# Mutations in a minibinder against an archaeal SDR family oxidoreductase

The target was an SDR family oxidoreductase from Archaea, or possibly one domain of it.

Target sequence: MIRLVESLAEEVKSKGINVNCILPSIIDTEPNRRAMPNADFSKWVKPSEIARIILFLATEDSRPINGAAIPVFGLA

Starting binder: DRARREAEETQREIADDLRRLLAEHPEVSARRPKSVVRPARPPGPGGPPFFIIVAISLSPRAGAAARRTLERVVRRLAQ

Every structure, and every gain, loss or neutral effect described here, was estimated by computation rather than measured.

## P to Y at position 33

Changing P to Y at binder position 33 was computed to be strongly unfavorable. Both residues rested against target A58, but binder V28 lost its contact with that residue, and binder R31 lost a hydrogen bond to the target's T59 backbone. The bulky ring may have disturbed this binder loop.

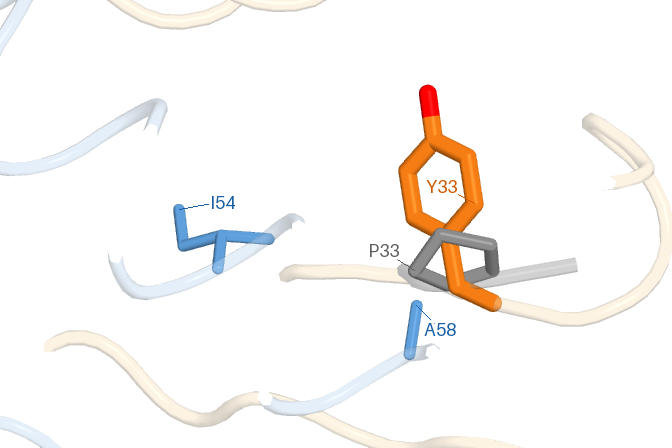
P to Y at position 33, with the old side chain gray, the new one orange, and target I54 and A58 blue. Each close-up shows one of several predicted models, with close polar atoms joined by dashes; the text counts only contacts that most of the models share.

## V to N at position 54

V to N at position 54 was predicted to destabilize the complex severely. The valine, in the binder's second strand, had lain against target I54 and L57. A polar amide probably suited that greasy patch poorly, although the variant could not be placed reliably.

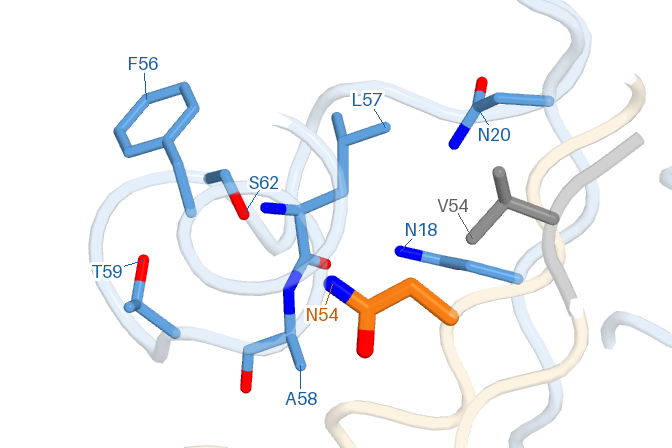
V to N at position 54, overlaid on the earlier pose, with target N20, L57 and A58.

## L to F at position 58

L to F at position 58 came out about neutral. The loop leucine had touched target G16, N18 and R63, whereas phenylalanine only grazed G16 and I17. The binder shifted, and new contacts from its first helix to target P31 and A51 may have compensated.

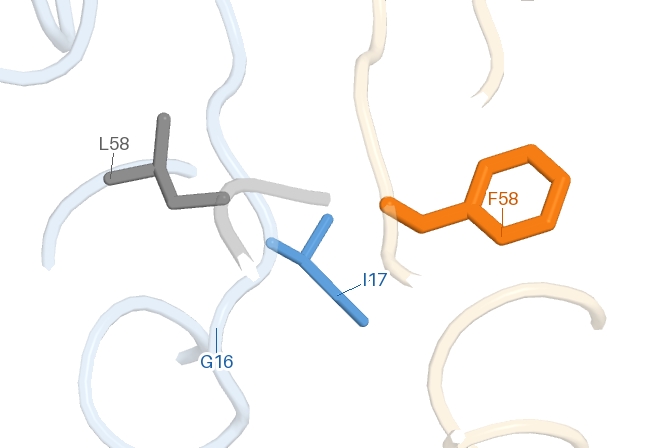
L to F at position 58 near target G16 and I17, with the old binder overlaid on the new pose.

## H to T at position 25

The variant with H to T at position 25 was computed to be highly unfavorable. This loop residue traded target L55 for A51 as the binder moved, and binder I14 left target P47 and I50. Histidine may have helped hold the first helix in place.

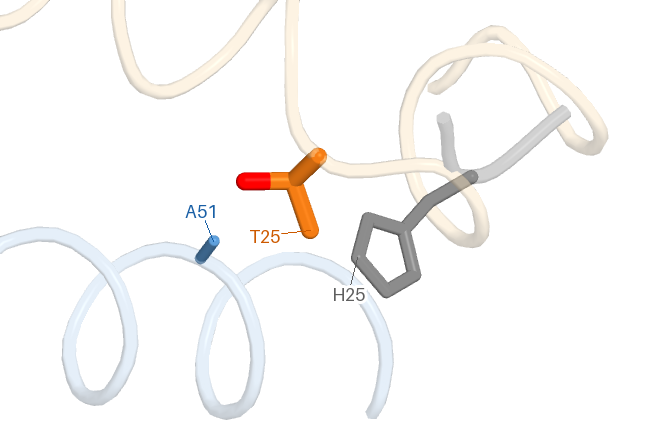
H to T at position 25 near target A51, with the old binder overlaid on the new pose.

## P to W at position 33

P to W at position 33 was predicted to destabilize the complex greatly. Tryptophan kept target A58 and reached I54, but binder V28 and R31 again lost contacts. As with tyrosine, a large aromatic ring seemed a poor fit for this loop.

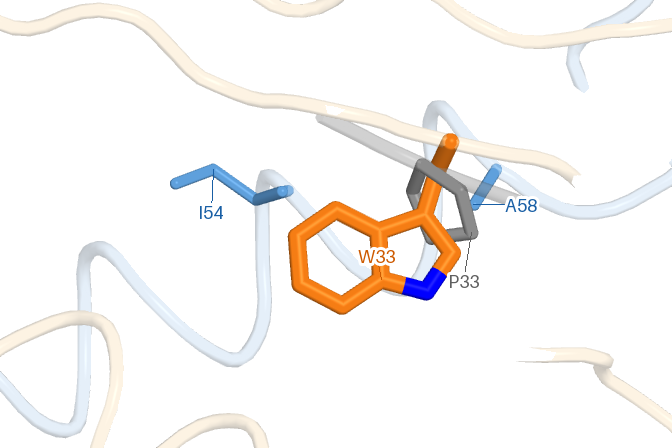
P to W at position 33, with target I54 and A58.

## P to L at position 33

P to L at position 33 left predicted stability essentially unchanged. Leucine also added target I54 to A58, and binder V28 and R31 lost contacts here too. Those losses alone therefore could not explain the aromatic penalties, leaving size or shape as the likelier cause.

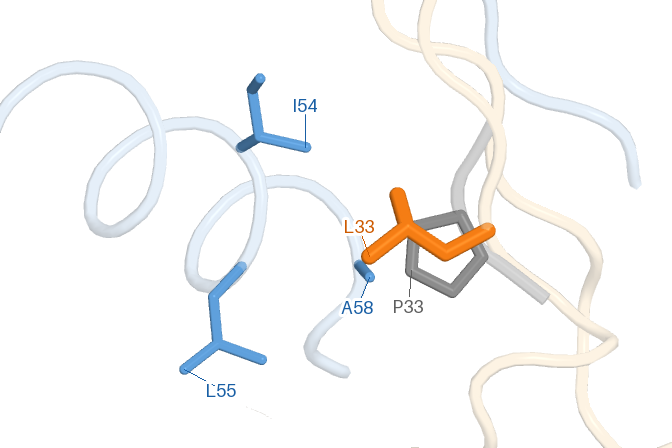
P to L at position 33, with target I54, L55 and A58.

## D to A at position 17

D to A at position 17 was computed to be favorable, and this variant replaced the starting binder as the reference. Alanine, in the first helix, stayed against target S48 without aspartate's hydrogen bond to its backbone, while binder L22 gained target L55. Better helix formation or the removal of a partly buried charge may have helped. The binder's second strand also appeared to slip by one residue along the target.

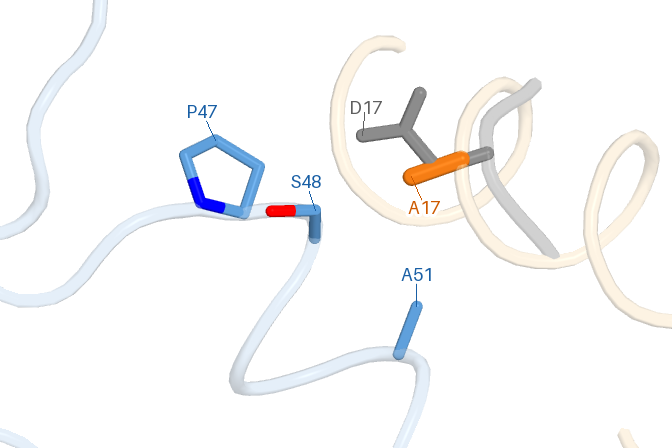
D to A at position 17, with target P47, S48 and A51.

## R to L at position 38

R to L at position 38 made no appreciable predicted difference. Either side chain reached from the binder's first strand to target M1, suggesting that this contact did not need a charge.

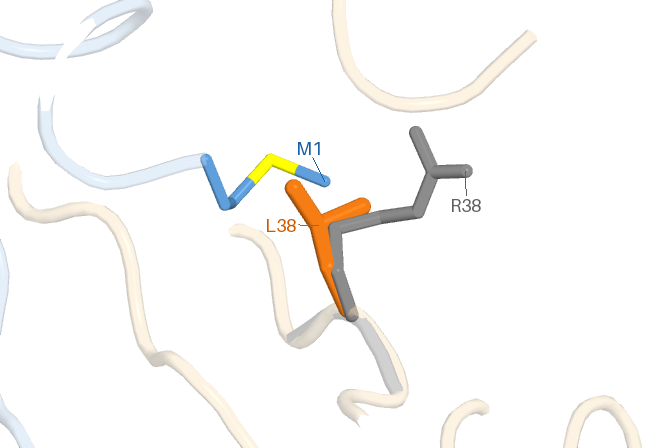
R to L at position 38, with target M1.

## P to Y at position 49 and S to P at position 59

Together, P to Y at position 49 and S to P at position 59 were predicted to stabilize the complex, and both loop mutations entered the reference. Where proline had only brushed target N32, tyrosine met P31, N32 and A35, and its backbone hydrogen-bonded to N32. The new proline stayed against target G16 but gave up serine's hydrogen bonds. The broader tyrosine contact was a plausible source of the gain, but neither mutation was tested alone.

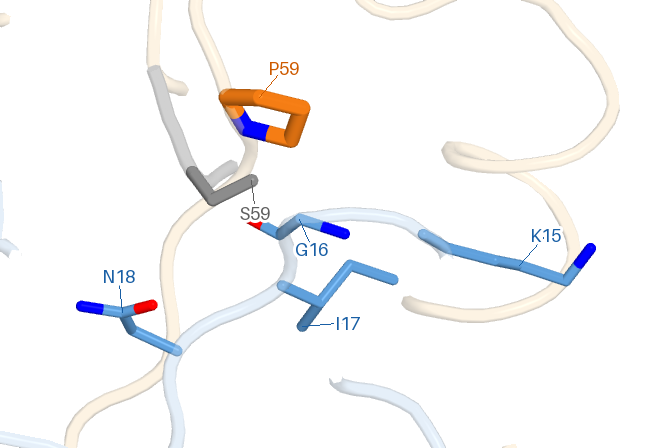
S to P at position 59, with target K15, G16, I17 and N18.

## I to E at position 52

I to E at position 52 was computed to be roughly neutral. This strand residue kept target M1 and L23 while losing C21. Glutamate's methylene groups perhaps stood in for part of the isoleucine.

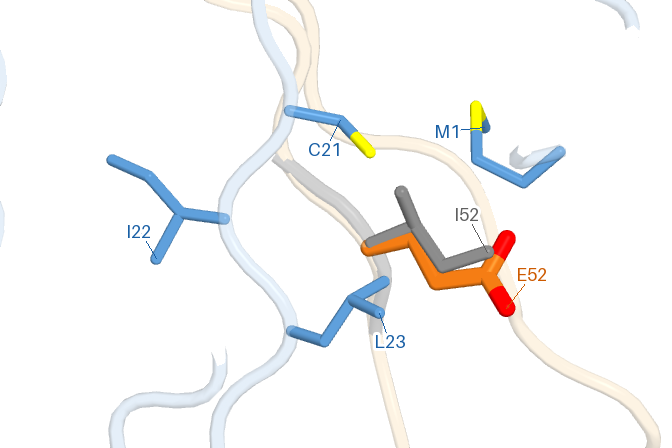
I to E at position 52, with target M1, C21 and L23.

## S to Y at position 35

S to Y at position 35 was predicted to destabilize the complex. Serine, in the first strand, had scarcely reached target I54. Tyrosine settled against it, but binder A55 lost its own contact there, so the ring may have displaced existing packing.

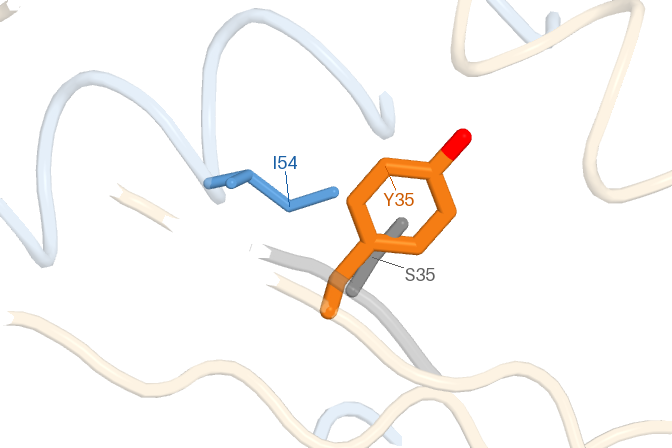
S to Y at position 35, with target I54.

## F to L at position 51 and S to R at position 57

Pairing F to L at position 51 with S to R at position 57 was computed to be very unfavorable. In the second strand, leucine only skimmed target I27, where phenylalanine had rested. Arginine kept the backbone pairing with target N18 and added hydrogen bonds and a salt bridge to target E60, while binder R31 lost contacts with target A58 and E60. Lost aromatic packing or competition between the arginines could have been responsible.

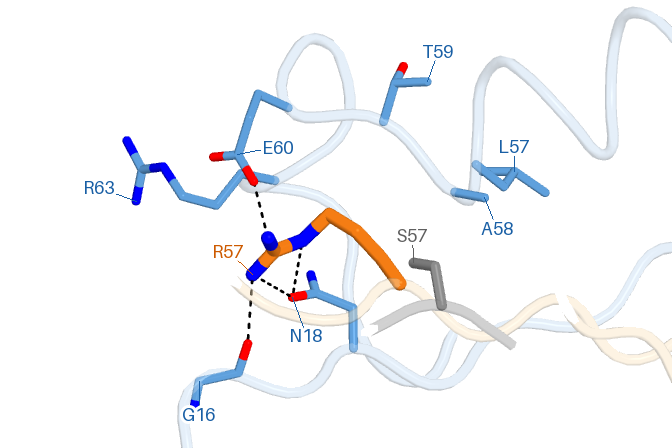
S to R at position 57, with target G16, N18, A58 and E60.

## V to T at position 54 and A to F at position 66

V to T at position 54 plus A to F at position 66 was predicted to destabilize the complex sharply. In a shifted pose, the strand threonine left target V5 and hydrogen-bonded with target N18 and L57. Phenylalanine, in the third helix, pressed on target I17, which alanine had hardly touched. Either mutation might have driven the rearrangement.

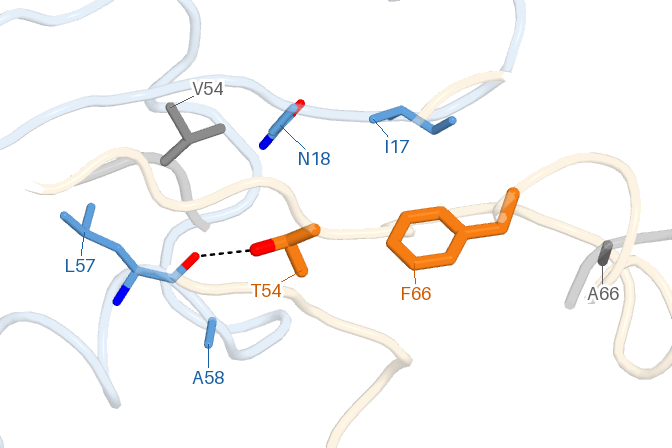
V to T at position 54 and A to F at position 66 near target I17, N18 and L57, with the old binder overlaid on the new pose.

## I to L at position 53 and P to K at position 59

The variant combining I to L at position 53 and P to K at position 59 was computed to be unfavorable. Isoleucine had paired with the target's I22 backbone and touched P24 and I50, whereas leucine met target M1 instead. Lysine retained little of proline's contact with target G16. Disrupted strand pairing was a possible cause, though the two effects could not be separated.

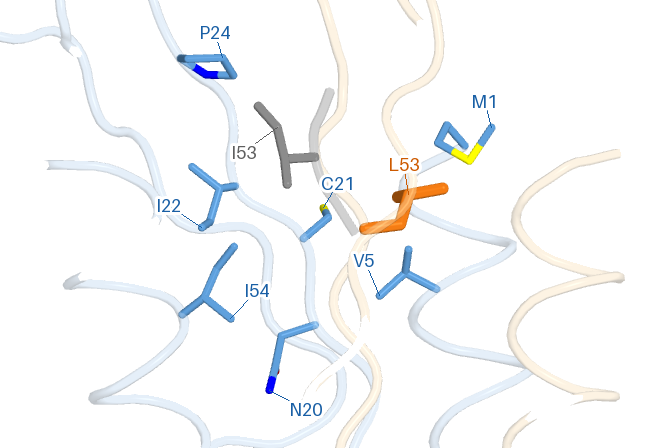
I to L at position 53, with target M1, I22 and P24.

## E to D at position 6 and S to L at position 57

E to D at position 6 with S to L at position 57 was predicted to destabilize the complex strongly. Aspartate, in the first helix, preserved the contact with target P31 and the salt bridge to R34. Leucine spread onto target T59 and R63, while binder H25 and V28 lost target L55 and A58, respectively. Crowding at position 57 was a reasonable suspect, but was never isolated.

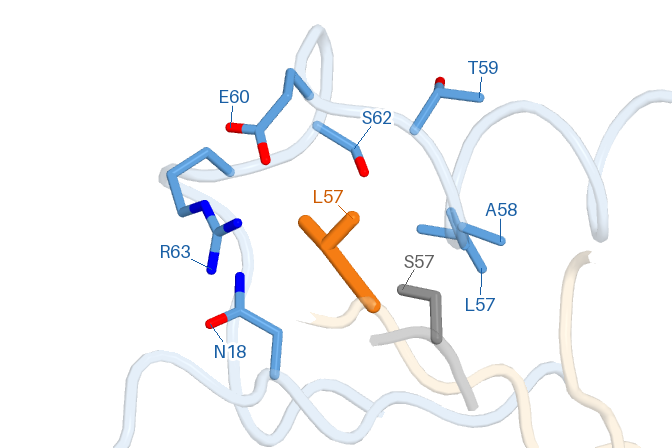
S to L at position 57, with target N18, A58, T59 and R63.

## E to L at position 6

E to L at position 6 was computed to be favorable and joined the reference. Leucine stayed on target P31 but gave up the salt bridge to R34, while binder I14 and L18 gained target A51 and L55, respectively. Better nonpolar packing along the helix may have outweighed the lost charge pairing.

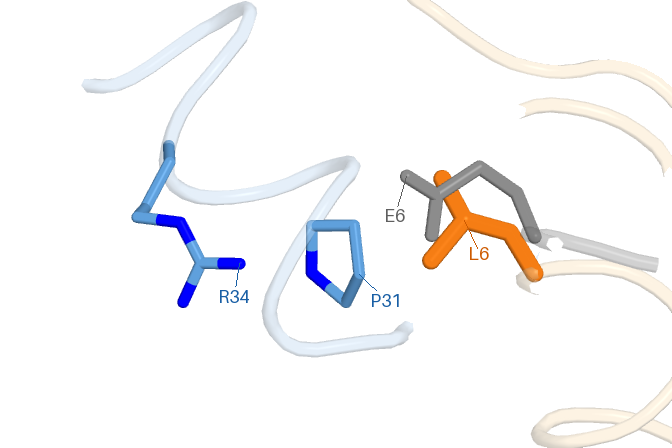
E to L at position 6, with target P31 and R34.

## A to G at position 66

With A to G at position 66, predicted stability stayed about level, and the reference was kept. Alanine had only brushed target K15 and I17, and glycine still brushed I17, so the methyl group apparently contributed little.

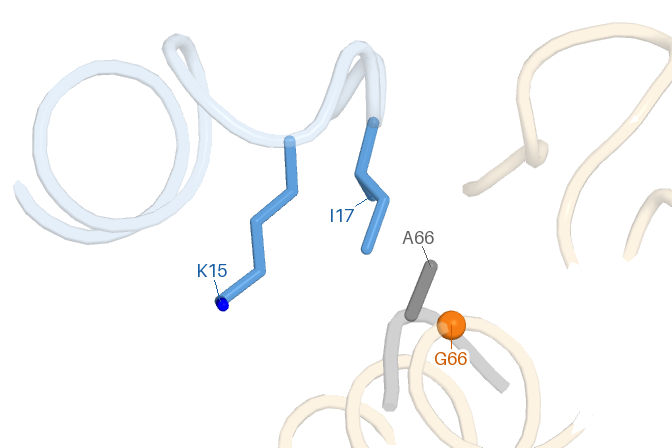
A to G at position 66, with target K15 and I17.

## What the predictions favored

The best design carried E to L at position 6, D to A at position 17, P to Y at position 49 and S to P at position 59. It was computed to be far more favorable than the start, with a confidently modelled interface.

Final binder: DRARRLAEETQREIADALRRLLAEHPEVSARRPKSVVRPARPPGPGGPYFFIIVAISLPPRAGAAARRTLERVVRRLAQ

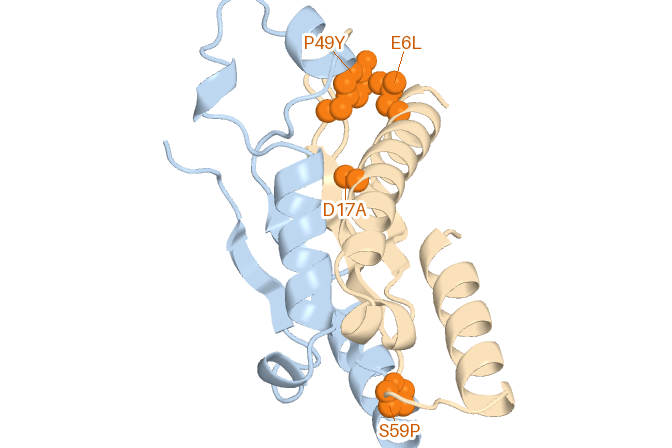
The final complex, with the target pale blue, the binder pale orange and the mutated side chains as orange spheres.

The predictions favored a binder that extended the target's sheet, pairing the backbones of binder I53, A55 and S57 with target I22, N20 and N18. Alongside, nonpolar binder I14, L18, L21, L22 and V28, together with H25, covered the target helix from P47 to A58. Binder R31 and R76 supplied salt bridges to target E60 and E11.

On the binder, the preferred choices were nonpolar leucine at position 6, small alanine at 17, and tyrosine at 49 together with proline at 59. Positions 38, 52, 58 and 66 each tolerated a substitution without gain.

The predictions argued against aromatic rings at binder positions 33 and 35, threonine at 25 and asparagine at 54. From paired mutations only, they also cautioned against enlarging binder S57 or replacing F51 or I53. Extra contacts at one residue were no guarantee of better predicted binding, as they often came with losses elsewhere.